The binder covered a largely helical face of the DprA winged helix domain-containing protein from an Acidobacteriota bacterium, where exposed hydrophobic side chains lay among serines and charged residues.

Target sequence: MRLALTPETGAESPGAQTASLFQEPSLSPHEKKIYKVLKADEAMHLDEIIEKLELELSSSEIFAAMFELELAGKVKQRPGKNFVRSFSLTCF

Starting 93-residue minibinder: MFEEEVEEVLEELEELEGEAGEDLRELLRVIRKVFRRVPRGRERAEPRLERLKEMVRFFYEYQRKRGKDVNDRAYRRILRILDRLIEILKRRD

Modelled complex:
Amino acid sequence: MRLALTPETGAESPGAQTASLFQEPSLSPHEKKIYKVLKADEAMHLDEIIEKLELELSSSEIFAAMFELELAGKVKQRPGKNFVRSFSLTCF
Amino acid sequence: MFEEEVEEVLEELEELEGEAGEDLRELLRVIRKVFRRVPRGRERAEPRLERLKEMVRFFYEYQRKRGKDVNDRAYRRILRILDRLIEILKRRD
């Protein structure tokens, strides 16, 4: 049943269908890595996120992807530089 | 007026990308994506931009903690750019 709903590599199609419905954001490879490291039910400190990924991503890549996830509503910031997965798809 | 203000901010972002090292280029790319979404969206973007500012501060603090040569001027400009964007969005209201 896995559709691999990220078959489109073209993030340039913002009006794919019902743009007013806010198309499902396709996570970049970097964003997917961060999202996989995060936990669904407990927050993870930013330093731990960086430590887990620093061999694969530079710190700037990690922070940029974290910004994208926050804007997409897929990550939520908790007090003390902690982050958790969010299930809200209403980015912005 | 709104389009002119957005264009001014985009020009400043472009200047910063030319001055910035590779570290800041990724953040500026994300900020530019926000600008492209904001004119189209009907959602309030200001709270998300405030969180983006906070994450820029986290990145700055992280790089300082690592002992990197941090470009304080570029970071202050980024924060001012985000402030301008937030003000622009408030007026679109």

All structures and outcomes described here came from computation, and none was measured in an experiment. Binder helices 2 and 3 lay across target F63, F67 and L71, with target E68, E70 and K81 forming salt bridges at the margins. Each candidate was made from, and compared with, the best design so far, termed the incumbent. Substitutions were carried forward only when a candidate replaced it.

The first candidate carried E22Y/E43R. Binder E22 had grazed target S60, and E43 had rested on target F92. Predicted binding was unchanged. Neither new side chain held a steady contact, suggesting that these peripheral positions contributed little.

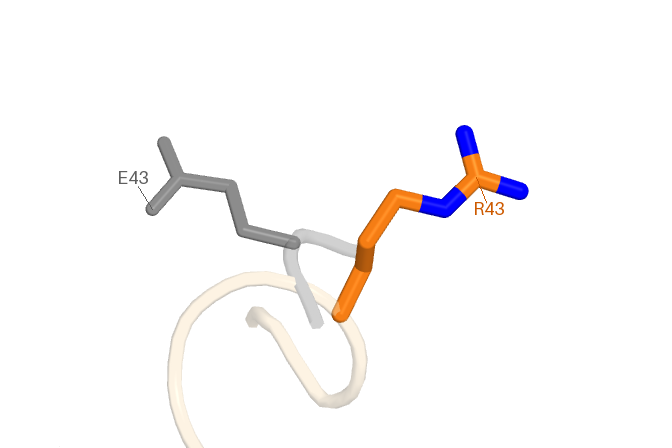
E43R, with the old binder overlaid on the new pose, the old side chain gray and the new one orange; target residues, blue in other close-ups, were too distant to draw. Throughout, dashed lines are the polar contacts of just the one model drawn; the text goes by what most predictions agree on, which may be fewer bonds.

In L52A/F58W, the replaced leucine had touched target F67, and the phenylalanine target L46 and K81. This candidate ranked better and became the incumbent. A52 still reached F67, while W58 kept the old contacts and added target Q77 and F83. The broader ring, an easier fit around the small alanine, or both may have helped.

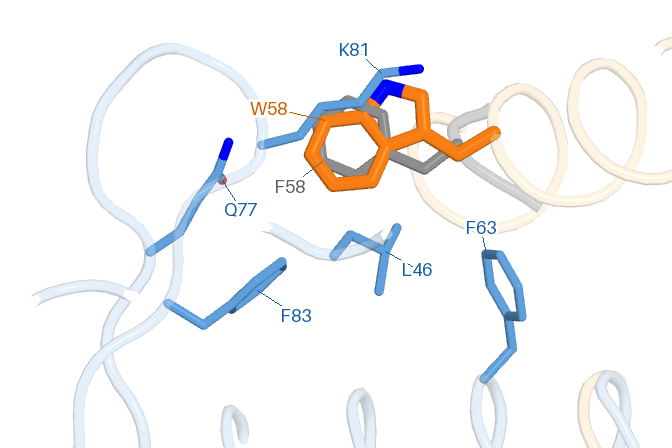
F58W with target L46, F63, Q77, K81 and F83.

V30S/E54Q altered a valine lying against target A64, F67 and E68, and a glutamate without a stable partner. The pair was predicted to be neutral. S30 gave up A64 but hydrogen-bonded to E68, plausibly an even trade of packing for a polar contact. Q54 remained unengaged.

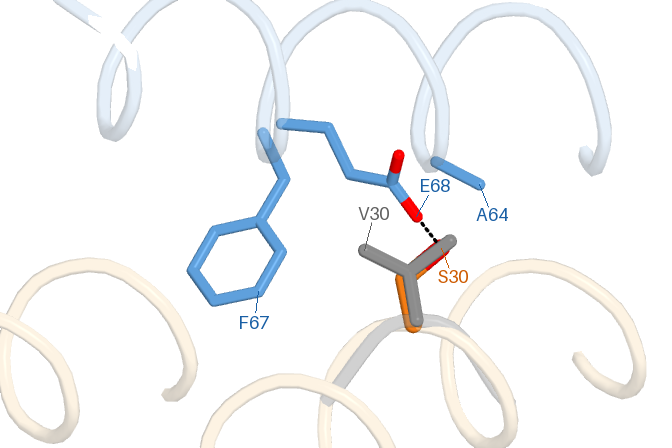
V30S with target A64, F67 and E68, the old binder overlaid on the new pose.

E22D/R48H changed binder E22, at the fringe of target S60, and R48, which leaned on target L71. The ranking stayed about the same. D22 and H48 reproduced those contacts, so touching L71 apparently did not require arginine.

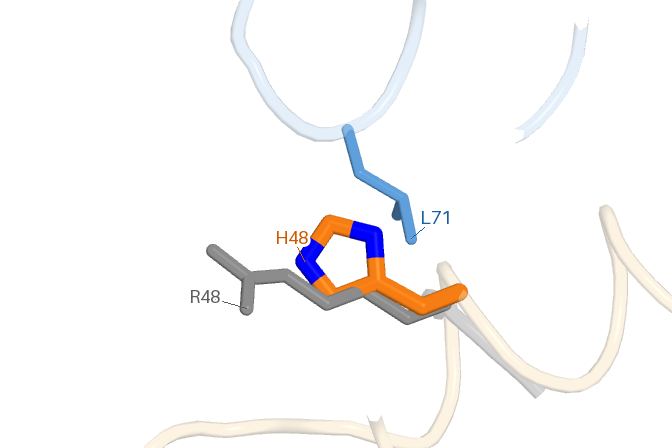
R48H beside target L71.

The next candidate combined E26T/V30S/R51K/M55L. Binder E26 had touched target E61, V30 had met target A64, F67 and E68, and M55 had covered target F63 and F67. R51 had formed a salt bridge with target E70 and a hydrogen bond with target Q77. Predicted binding improved, and all four substitutions were retained.

T26 lay against target S60 and E61, and S30 hydrogen-bonded to target E68. K51 rested on target E70 and made a backbone hydrogen bond with Q77, while L55 contacted target M66 and F83. Removing a negative charge beside target E61 was a plausible benefit, although no single substitution could be credited.

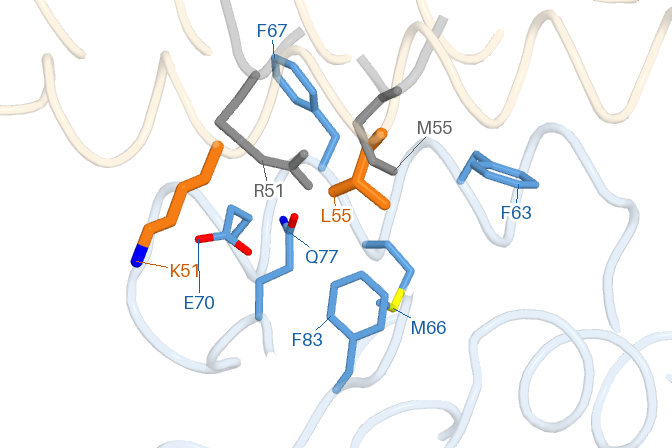
M55L and R51K with target F63, M66, F67, E70, Q77 and F83.

P47F/K68I replaced two binder residues that had no lasting contact with the target. It was predicted to be beneficial and was carried forward. F47 settled against target L71, whereas I68 stayed out of the interface. The pose shifted, bringing binder D23 and L27 onto target S60, with a hydrogen bond from D23. Added hydrophobic contact or the removal of a proline from helix 3 may have contributed, though an indirect effect of I68 was not excluded.

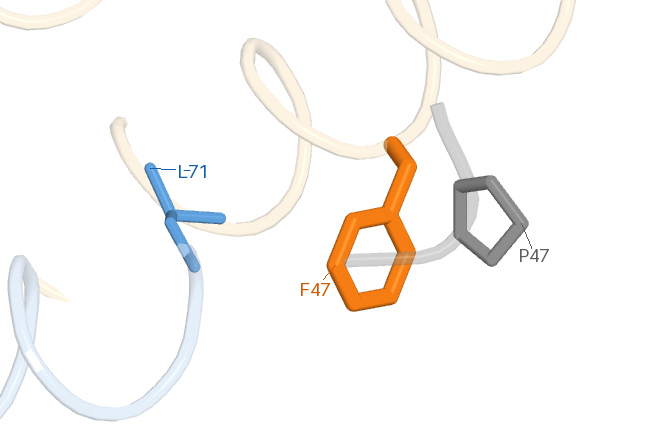
P47F beside target L71.

In L27K/A52L, the original residues had contacted target S60 and F67, respectively. The candidate ranked far worse, and its placement on the target was too uncertain to assign contacts. Leucine at position 52 had been accommodated in the starting design, so a new charge near the target's aromatic patch was the likelier problem, but crowding by L52 in the altered interface was also possible.

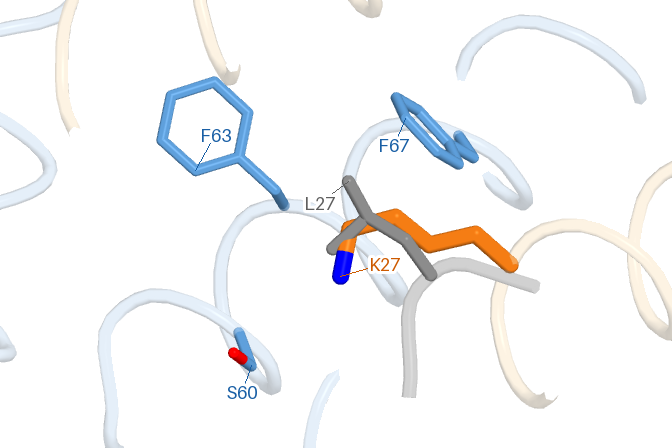
L27K with target S60, F63 and F67.

I31F/Y62K exchanged an isoleucine on target F67 and a tyrosine spanning target I50, S59 and F63. Predicted binding was reduced. F31 stayed on F67, while K62 kept I50 and formed a salt bridge with target D47 but lost S59 and F63. The charge pair may have been a poor replacement for aromatic packing, although the added bulk at position 31 could have shared responsibility.

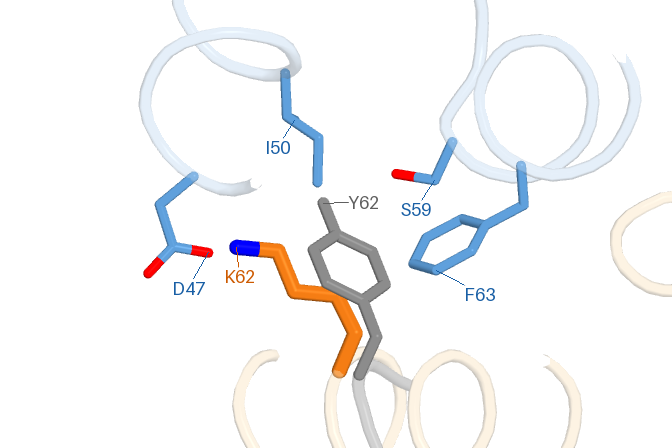
Y62K with target D47, I50, S59 and F63.

Before T26N/F59M, the threonine had lain against target S60 and E61, and the phenylalanine against target S59, S60 and F63. These substitutions were predicted to be deleterious. N26 hydrogen-bonded to S60, M59 no longer reached target S59, and the pose shifted, with binder D23 losing its hydrogen bond. A flexible methionine may have seated this region less well than a rigid ring.

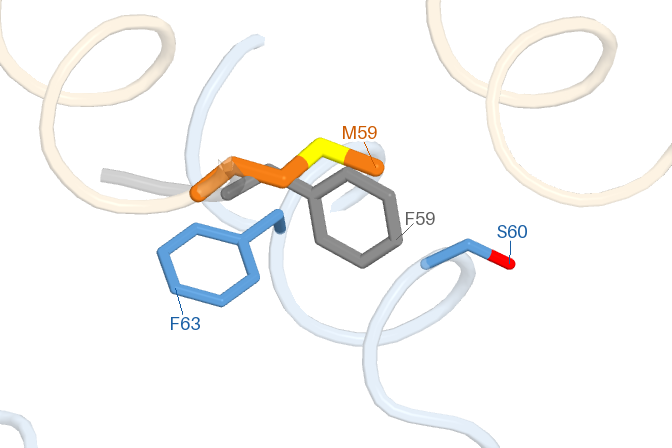
F59M with target S60 and F63, the old binder overlaid on the new pose.

D23N/T26Q/S30F/R48W replaced binder D23 and S30, hydrogen-bonded to target S60 and E68 respectively, along with T26 on target S60 and E61 and R48 on target L71. Predicted binding was greatly reduced. Q26 took over the bond to S60 as N23 drew away, and W48 spread across target F67, E70 and L71. F30, however, touched only target A64, and neighboring binder I31 and K33 lost packing contacts. A bulky ring at position 30 may have wedged helix 2 away from the target.

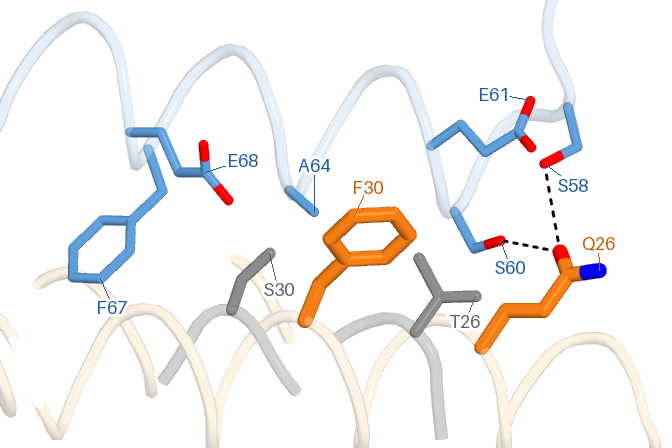
S30F and T26Q with target S58, S60, E61, A64, F67 and E68.

R48L/Y62T changed the arginine on target L71 and the tyrosine over target I50, S59 and F63. It ranked far worse than the incumbent. L48 preserved the L71 contact, but T62 retained only F63. Since position 48 had tolerated histidine, and the earlier candidate lacking Y62 had also declined, loss of the tyrosine was the more likely cause.

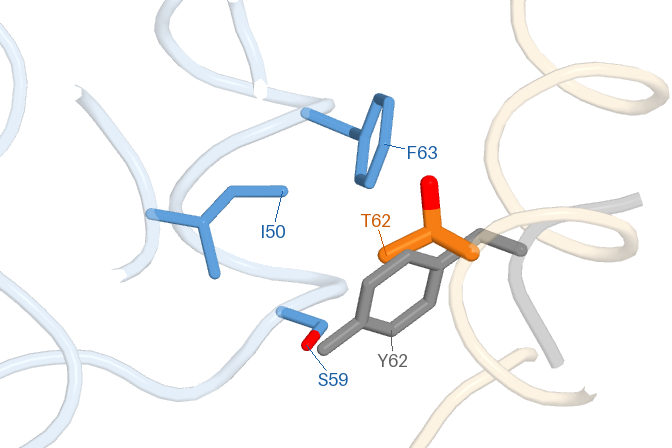
Y62T with target I50, S59 and F63.

L28I/S30A involved a leucine outside the interface and the serine that touched target A64, F67 and E68 and hydrogen-bonded to the latter. The predicted effect was neutral. I28 made no steady contact, and A30 kept the packing without the hydrogen bond, implying that small size mattered more here than the hydroxyl.

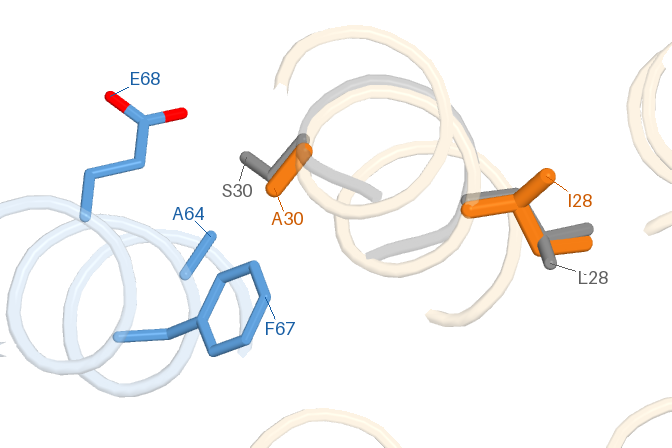
S30A and L28I with target A64, F67 and E68.

S30V/K33H/E54N/W58S altered that serine again, together with K33, salt-bridged to target E68, and E54, now near target E70 and hydrogen-bonded to target Q77. Binder W58 had covered target L46, Q77, K81 and F83. Predicted binding was essentially unchanged. V30 packed as the serine had and N54 kept the Q77 bond, but H33 only brushed E68, and binder S58 touched just target F63. The contacts did not explain why losing both the tryptophan and the salt bridge cost so little.

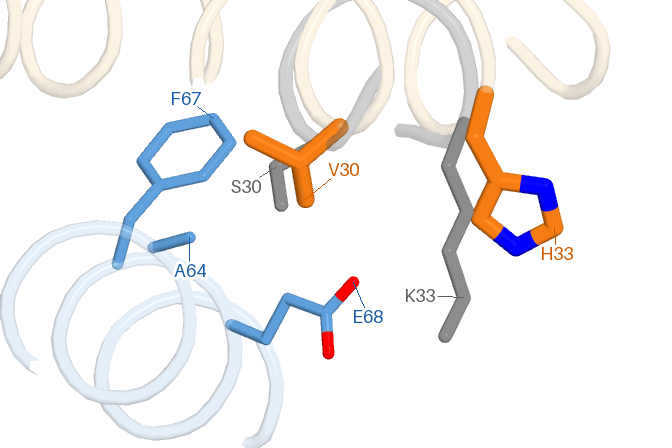
S30V and K33H with target A64, F67 and E68.

S30F/L55F placed rings where serine had met target A64, F67 and E68 and leucine had met target F63 and F67. The combination was predicted to be strongly deleterious. F55 added target M66, but F30 lost F67 and the E68 hydrogen bond, and binder D23 and L27 came off target S60. This second large decline with F30 was consistent with limited room there, although neither candidate isolated it.

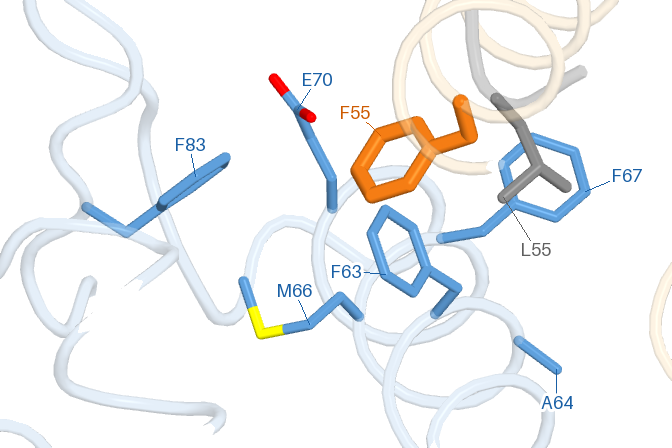
L55F with target F63, A64, M66, F67, E70 and F83.

In K33R/E54Q, the lysine had paired with target E68, and the glutamate had hydrogen-bonded to target Q77 while close to the like-charged target E70. The candidate ranked better and replaced the incumbent. R33 maintained the salt bridge, Q54 lightly touched E70 and Q77, and binder K51 gained a hydrogen bond to Q77. Relief of repulsion or better pairing by arginine could have been responsible. E54Q had earlier been part of a neutral candidate, but position 54 then had no steady target contact.

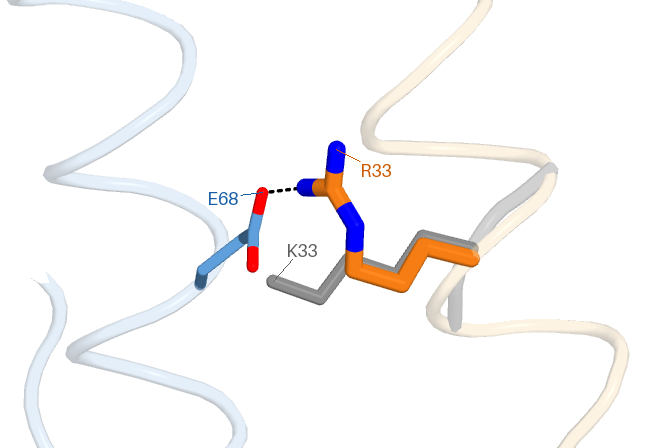
K33R beside target E68.

D23G/R33T/L55I/F59Y replaced the aspartate bonded to target S60, the arginine paired with target E68, the leucine on target F63 and F67, and the phenylalanine on target S59, S60 and F63. Predicted binding was reduced. I55 kept both partners, but G23 scarcely reached S60, T33 disengaged, and Y59 lost target S59. The missing polar contacts and altered ring packing could each have contributed.

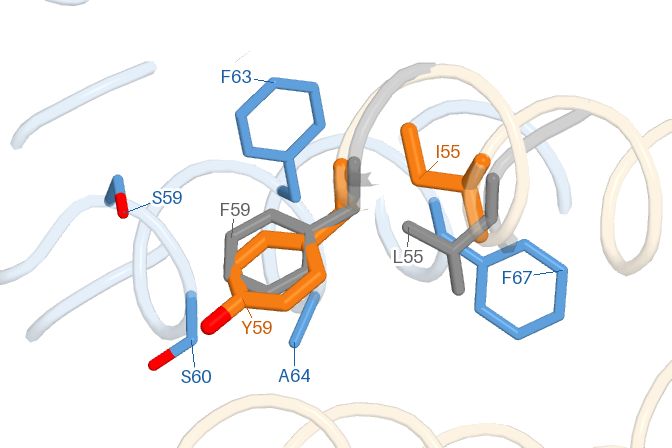
F59Y and L55I with target S59, S60, F63, A64 and F67.

The best design overall was therefore the incumbent established by K33R/E54Q. It carried E26T/V30S/K33R/P47F/R51K/L52A/E54Q/M55L/F58W/K68I, ranked far better than the starting design, and had a confidently predicted interface.

Final sequence: MFEEEVEEVLEELEELEGEAGEDLRTLLRSIRRVFRRVPRGRERAEFRLEKAKQLVRWFYEYQRKRGIDVNDRAYRRILRILDRLIEILKRRD

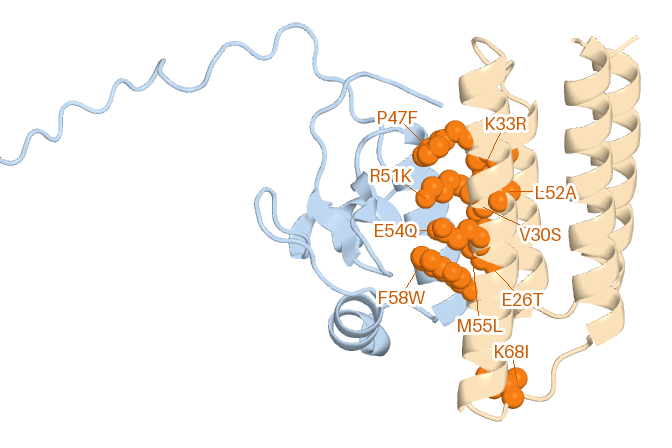
The final complex, with the target pale blue, the binder pale orange and side chains that differ from the start shown as orange spheres.

Taken together, the predictions favored a closely fitted hydrophobic cover over target F63, F67 and L71, supplied by binder I31, V34, F47, A52 and L55, with aromatic F59 and Y62 around target S59 and F63. Every candidate that replaced F59 or Y62 ranked worse, whereas W58 could be lost in one combination despite its broad contacts. Position 30 suited a compact residue such as serine, alanine or valine. Along the acidic margin, the favored pattern was positive side chains at binder positions 33 and 51, facing target E68 and E70, and uncharged ones at 26 and 54, with binder D23 hydrogen-bonding to target S60. Because substitutions came in groups, these preferences remained inferences. On that basis, the predictions argued against a large ring at position 30, lysine at 27 combined with leucine at 52, and a short or charged replacement for the tyrosine at 62.